Target, a PPOX class F420-dependent enzyme from Mycolicibacterium bacteremicum (possibly one domain of it): MALTFADVAKADYVLLTTFTKDGRPKPTAVWAVPEGDRLLVLTQASAWKVKRIRNTPRVTVAVCDRRGNPKSEAVDAVAAILDQDALRRTYEGIGRRYGLFGKVFNLFSKLRGGMKNNLALELRAAG
Binder at the start, a 65-residue minibinder: DEEEENEENRRPLLRLLRRVTRIQLRRARAASGGSGEATERALARIRDEAEFLRSYANSFFNPKQ

Structures and outcomes here are all computed: the calls of better or worse come from predicted interfaces, and nobody has measured an affinity.

The target site is a greasy patch with a charged and polar rim. Its helices supply Leu100, Phe101, Val104, Phe105 and Phe108, with Arg112 close by and Trp48, Lys49 and Arg52 further along. Strands add Tyr13, Val30, Leu42, Thr43, Gln44 and Asn118, and loops add Trp31, Ser46, Ala47, Arg66 and Arg67. The binder lays two helices across this surface. In the starting model, helix 1 places Leu13, Leu16, Leu17 and Val20 on the target's phenylalanines and Val104. Helix 2 sets Asp48 and Glu51 beside the target arginines, and Phe52, Leu53, Tyr56 and Phe60 against its aromatic and strand residues. The binder's C-terminal tail pairs with the target around Trp48, Lys49 and Arg52.

Each variant below is compared with the parent, the best design so far.

## Trial 1: Ala50Pro + Pro63Leu

Our model estimates that Ala50Pro + Pro63Leu diminishes binding. The parent stays as it is. In the parent, Ala50 sits in helix 2 and packs on target Phe101, while Pro63, in the tail, shares a backbone-to-backbone hydrogen bond with target Trp48. The variant's model is too uncertain to say what replaces these contacts. A likely reason is that proline fits poorly inside a helix, where it cannot supply the usual backbone hydrogen bond. The two substitutions arrive together, so the share of each stays open.

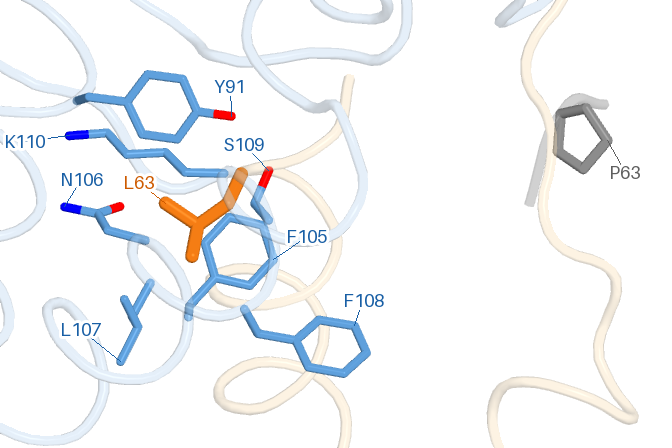
Close-up of Pro63Leu, with the variant laid onto the earlier design's pose, near target Phe105, Leu107 and Phe108; the old side chain is gray, the new one orange and the target's residues blue. Here and below, any dashes link polar atoms that lie close in one sampled model; the text counts only contacts that most of the models share.

## Trial 2: Leu13Ile + Tyr56Glu

Predicted binding verdict for Leu13Ile + Tyr56Glu in the binder: worsened. The parent is kept. Leu13, on helix 1, packs on target Phe105 and Phe108. Tyr56, on helix 2, packs on target Val30, Trp31 and Phe105, and its side chain hydrogen-bonds to the backbone of Leu42. The new contacts cannot be read with confidence. Glutamate probably suits position 56 badly, since it brings a negative charge to a largely greasy, aromatic pocket. Leucine to isoleucine is a milder change in chemistry, but its effect is not separated here.

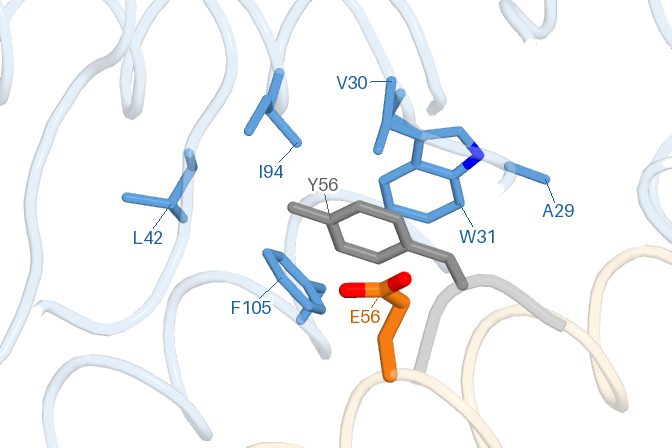
Close-up of Tyr56Glu, with target Val30, Trp31, Leu42 and Phe105 among the residues drawn.

## Trial 3: Ser55Arg + Phe60Tyr

Upon Ser55Arg + Phe60Tyr, the complex is predicted to form about as readily. The parent is retained. Ser55 sits on helix 2, and its side chain hydrogen-bonds to the backbone of target Arg66. Phe60, near the end of the same helix, packs on target Leu42, Thr43, Gln44, Phe105 and Asn118. The variant's pose is unclear, so the contacts offer no explanation for the even result. Two opposing effects could also be cancelling out.

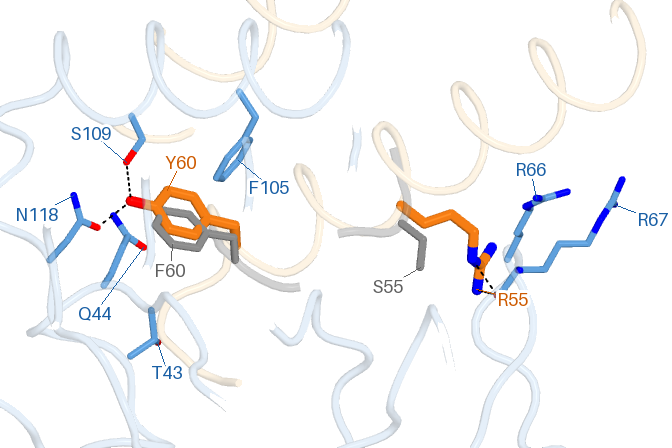
Close-up of Phe60Tyr and Ser55Arg, with target Gln44, Arg66, Arg67, Phe105 and Asn118 among the residues drawn.

## Trial 4: Leu17Ile + Glu51Tyr

Our model estimates that Leu17Ile + Glu51Tyr boosts binding by a large margin. This variant becomes the parent. Leu17, on helix 1, packs on target Phe101, and Ile17 only grazes it. Glu51, on helix 2, packs on target Arg66 and forms a salt bridge with Arg67; Tyr51 gives up that salt bridge and packs on Arg67 instead. Elsewhere, binder Val20 gains packing on target Val104. One plausible reason is that a tyrosine ring makes a good surface for an arginine side chain, which can more than repay the lost charge pair. The gain still belongs to the pair, as neither substitution is tested alone.

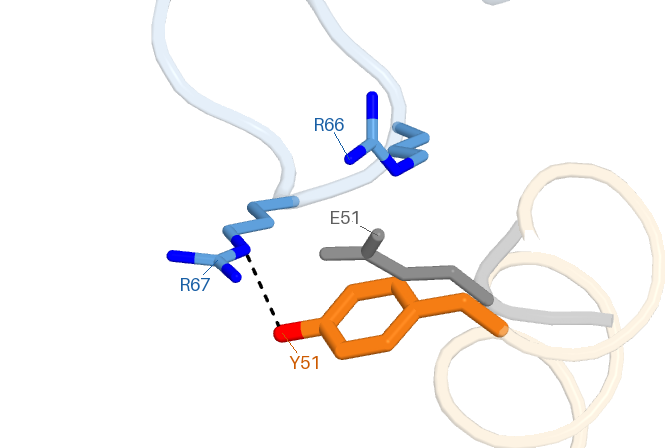
Close-up of Glu51Tyr beside target Arg66 and Arg67.

## Trial 5: Lys64Pro

Predicted binding verdict for Lys64Pro in the binder: worsened. The parent stands. Lys64 lies in the C-terminal tail, where its side chain packs on target Trp48 and its backbone hydrogen-bonds to Arg52. Pro64 keeps the bond to Arg52 but loses the packing. Its neighbors suffer too: Pro63 loses its backbone pairing with Trp48, and Gln65 loses its backbone pairing with Trp48 and Lys49, although Gln65 now packs on Trp48. With only one substitution, the drop can be assigned to it, and the lost backbone pairing is the likely cause.

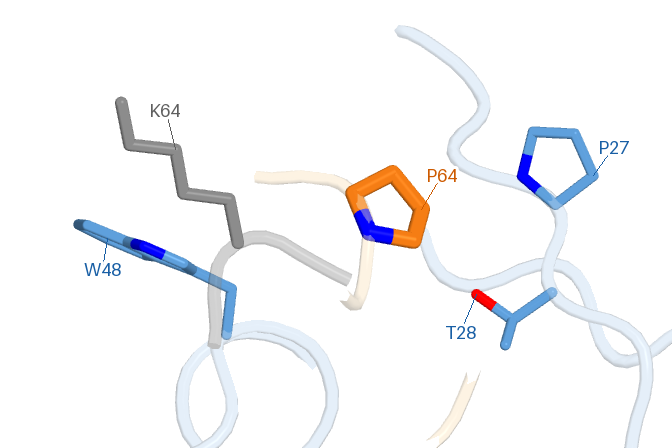
Close-up of Lys64Pro, with target Pro27, Thr28 and Trp48 drawn.

## Trial 6: Asn9Ile + Tyr56Phe

Upon Asn9Ile + Tyr56Phe, the complex is predicted to form less readily. The parent is unchanged. Asn9, on helix 1, hydrogen-bonds to target Arg112 and packs on it. Ile9 packs on Phe108, Leu111 and Arg112 but cannot make the hydrogen bond. At position 56, Phe keeps the packing on target Val30, Trp31 and Phe105 that Tyr has in this parent. Binder Glu5 gains a salt bridge with Arg112 and binder Arg45 one with target Asp12, while Val20 loses Val104 and Gln24 loses Leu100. The likelier weak point is a greasy side chain replacing a polar partner for a charged arginine, though the pair is not separated.

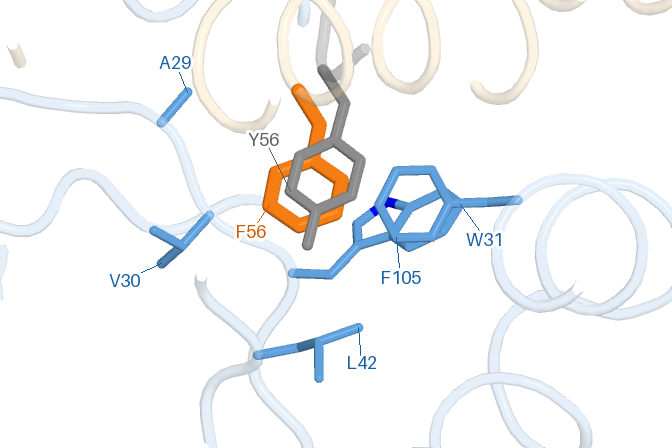
Close-up of Tyr56Phe, with target Val30, Trp31, Leu42 and Phe105 among the residues drawn.

## Trial 7: Glu2Lys + Phe60Tyr

Our model estimates that Glu2Lys + Phe60Tyr strongly diminishes binding. The parent remains. Residue 2, at the start of helix 1, makes only a marginal contact with target Ser46 before and after the change. Tyr60 still packs on target Leu42, Thr43, Gln44 and Phe105; it loses its packing on Asn118 but gains hydrogen bonds to Ser109 and Asn118. On paper that looks like a fair trade, so the contacts do not explain so large a fall. Phe60Tyr also appears in the even result of trial 3, with a different partner and parent, so it cannot be blamed on its own.

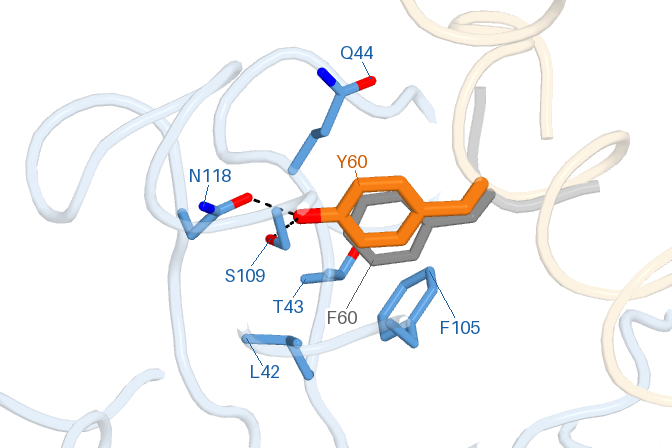
Close-up of Phe60Tyr, with target Leu42, Gln44, Phe105, Ser109 and Asn118 among the residues drawn.

## Trial 8: Phe52Ser

Predicted binding verdict for Phe52Ser in the binder: much improved. This variant is the new parent. Phe52, on helix 2, packs on target Tyr13, Trp31 and Arg66. Ser52 packs only on Tyr13 but hydrogen-bonds to both Tyr13 and Trp31. Around it, Leu53 gains packing on target Val104, and the side chains of Ser55 and Ser59 gain hydrogen bonds to the backbones of Arg66 and Ala29. Some packing goes: Asn9 on Arg112, Val20 on Leu100 and Tyr56 on Val30. The substitution stands alone, so the gain is its own. It probably works because a small polar side chain can satisfy the polar groups of Tyr13 and Trp31, which a phenylalanine cannot.

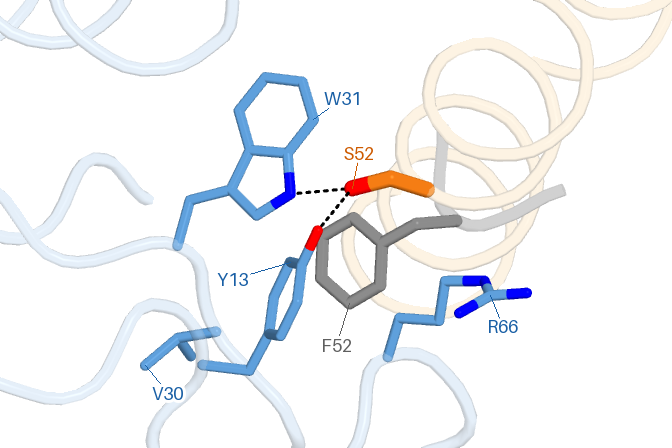
Close-up of Phe52Ser, with target Tyr13, Val30, Trp31 and Arg66 drawn.

## Trial 9: Asp48Tyr + Tyr56Leu

Upon Asp48Tyr + Tyr56Leu, the complex is predicted to form far less readily. The parent holds. Asp48, early in helix 2, forms a salt bridge with target Arg66, and Tyr48 packs on that arginine instead. Tyr56 packs on target Trp31 and Phe105, while Leu56 reaches only Trp31. The backbone of binder Phe60 also loses its hydrogen bond to Gln44. The loss of a charge pair and of an aromatic contact together may account for the drop, but their shares are unknown.

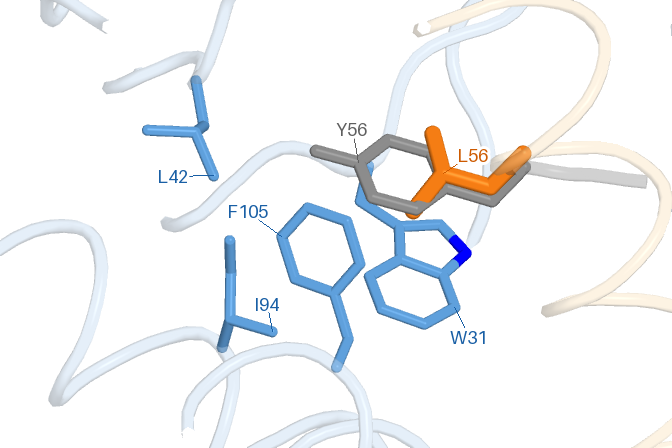
Close-up of Tyr56Leu, with target Trp31, Leu42, Ile94 and Phe105 drawn.

## Trial 10: Leu16Tyr + Ile46Phe

Our model estimates that Leu16Tyr + Ile46Phe sharply diminishes binding. The parent is kept. Leu16, in the middle of helix 1, packs on target Val104 and Phe108. Ile46, on helix 2, makes only slight contact with Phe101. The variant has no dependable pose, so its new contacts are unknown. Both substitutions add bulk, and the tyrosine adds a polar group at a greasy contact; a poor fit there is a reasonable guess, with neither change isolated.

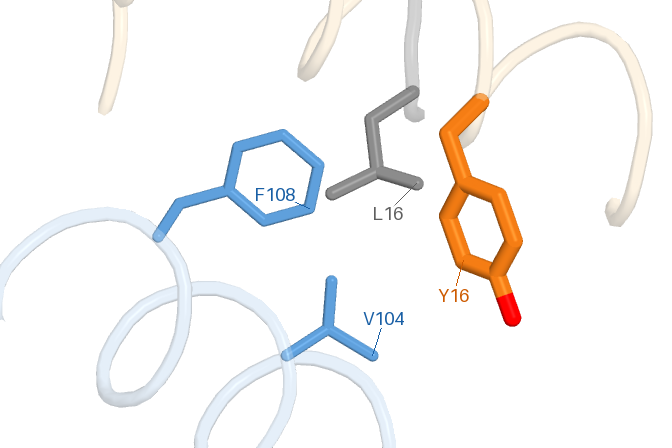
Close-up of Leu16Tyr beside target Val104 and Phe108.

## Trial 11: Pro12Ala + Glu49Gly

Predicted binding verdict for Pro12Ala + Glu49Gly in the binder: improved. This variant takes over as parent. Residue 12, on helix 1, packs on target Phe108 as proline and still does as alanine. Glu49, on helix 2, packs on target Phe101, which Gly49 scarcely meets. Elsewhere, Glu2 gains a hydrogen bond to Ser46, Tyr56 one to the backbone of Leu42, and Phe61 moves its packing from Gln44 to Phe108. Ile17 loses Phe101, and the backbone of Glu8 loses Arg112. Taking a charged side chain off a greasy phenylalanine may help, but the two substitutions share the credit.

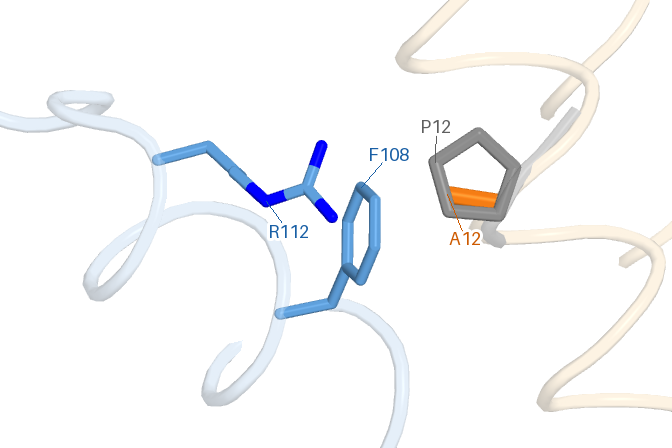
Close-up of Pro12Ala, with target Phe108 and Arg112 drawn.

## Trial 12: Tyr56Phe + Pro63Leu

Upon Tyr56Phe + Pro63Leu, the complex is predicted to form about as readily. The parent stays. Phe56 keeps its packing on target Trp31 and Phe105 but loses Val30 and the hydrogen bond to the backbone of Leu42. Leu63 keeps the tail's backbone pairing with Trp48 and adds packing on target Gln44 and Ala47. Phe60 loses Asn118, Phe61 loses Phe108, and Gln65 loses its backbone pairing with Lys49. The retained aromatic ring and the new leucine contacts may offset these losses.

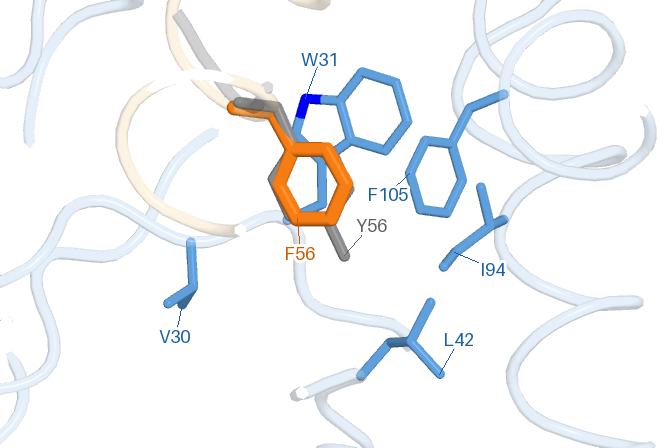
Close-up of Tyr56Phe, with target Val30, Trp31, Leu42 and Phe105 among the residues drawn.

## Trial 13: Tyr51Phe

Our model estimates that Tyr51Phe leaves binding about the same. The parent is not replaced. Tyr51 packs on target Arg66 and Arg67 and hydrogen-bonds to Arg67. Phe51 keeps all the packing and loses only the hydrogen bond. This substitution is alone, so it suggests that the aromatic ring matters more here than the hydroxyl.

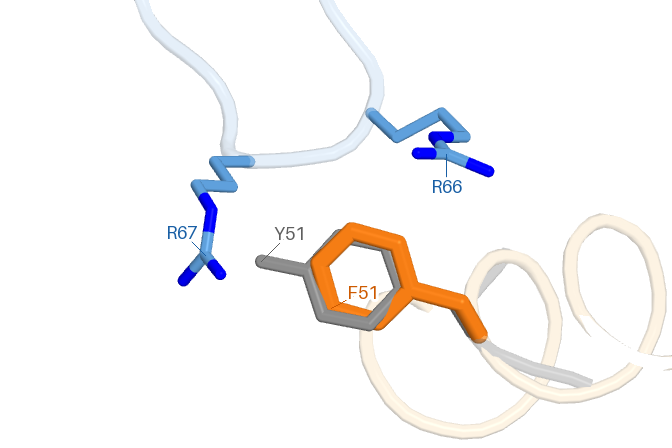
Close-up of Tyr51Phe beside target Arg66 and Arg67.

## Trial 14: Glu8Arg + Asn9Asp

Predicted binding verdict for Glu8Arg + Asn9Asp in the binder: steady. The parent carries on. Residue 8, on helix 1, has no lasting contact with the target as either glutamate or arginine. Asn9 packs on target Phe108 and hydrogen-bonds to Arg112; Asp9 keeps the packing and forms a salt bridge with Arg112. Both side chains give the arginine a suitable polar partner, which may be why little changes.

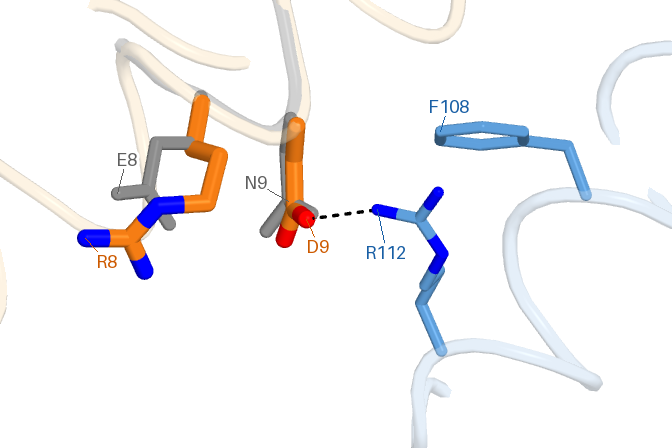
Close-up of Asn9Asp and Glu8Arg, with target Phe108 and Arg112 drawn.

## Trial 15: Asn9Asp + Phe61Tyr

Upon Asn9Asp + Phe61Tyr, the complex is predicted to form about as readily. The parent is retained. Asp9 again trades the hydrogen bond to target Arg112 for a salt bridge and stays packed on Phe108. Residue 61, near the end of helix 2, packs on Phe108 as either phenylalanine or tyrosine. Tyr51 loses its packing on Arg67, and Ser55 its hydrogen bond to the backbone of Arg66. The similar chemistry at both changed positions fits the level outcome.

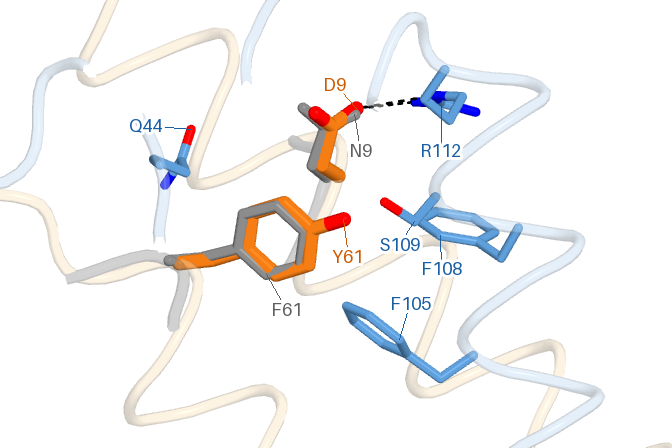
Close-up of Phe61Tyr and Asn9Asp, with target Gln44, Phe105, Phe108 and Arg112 among the residues drawn.

## Trial 16: Gln24Tyr

Our model estimates that Gln24Tyr does not appreciably change binding. The parent stays in place. Gln24, toward the end of helix 1, packs on target Leu100, and so does Tyr24. Tyr51 loses its packing on Arg67, and Tyr56 its hydrogen bond to the backbone of Leu42. The added ring brings no new contact with the target, which may be why nothing is gained.

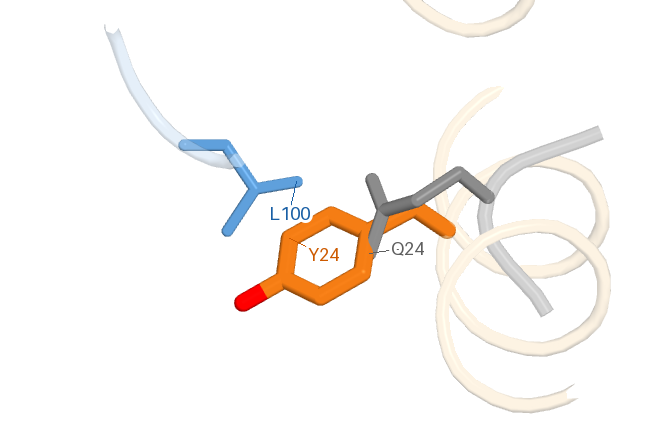
Close-up of Gln24Tyr beside target Leu100.

## The final design

The best design is the parent from trial 11, predicted to be far better than the start. It carries Pro12Ala, Leu17Ile, Glu49Gly, Glu51Tyr and Phe52Ser: DEEEENEENRRALLRLIRRVTRIQLRRARAASGGSGEATERALARIRDGAYSLRSYANSFFNPKQ

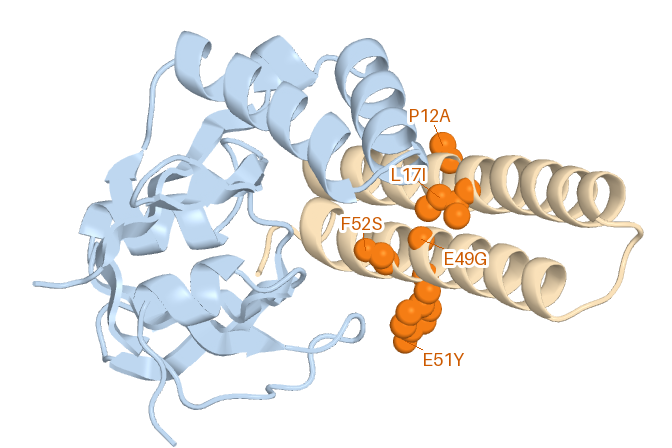
The whole final complex, with the target pale blue, the binder pale orange and the side chains that differ from the start shown as orange spheres.

## What this target wants from a binder

The predictions favor a greasy stripe on helix 1. Leu13, Leu16 and Val20 cover target Phe101, Val104, Phe105 and Phe108, and the one variant that puts a bulkier, more polar tyrosine at 16 falls sharply, though alongside a second change. Position 9 wants a polar or acidic side chain for Arg112; asparagine and aspartate look equivalent, while isoleucine appears in a weaker pair.

On helix 2, position 51 suits an aromatic ring against Arg66 and Arg67, with or without a hydroxyl. Position 52 gives the clearest lesson, favoring a small polar serine beside Tyr13 and Trp31 over a large greasy ring. Position 56 seems to want an aromatic side chain against Trp31 and Phe105, since glutamate and leucine both appear in losing pairs, while phenylalanine gives mixed results. Asp48 is worth keeping for its salt bridge with Arg66. Phe60 is a sound default, as tyrosine there is level in one pair and far worse in another.

In the tail, backbone pairing with Trp48 and Lys49 deserves protection. Proline at 64 is predicted to harm it, whereas leucine at 63 can be tolerated. Proline within helix 2, charge in the greasy pocket and extra bulk on the helix 1 stripe are best avoided, with the caution that the evidence for each comes from paired substitutions.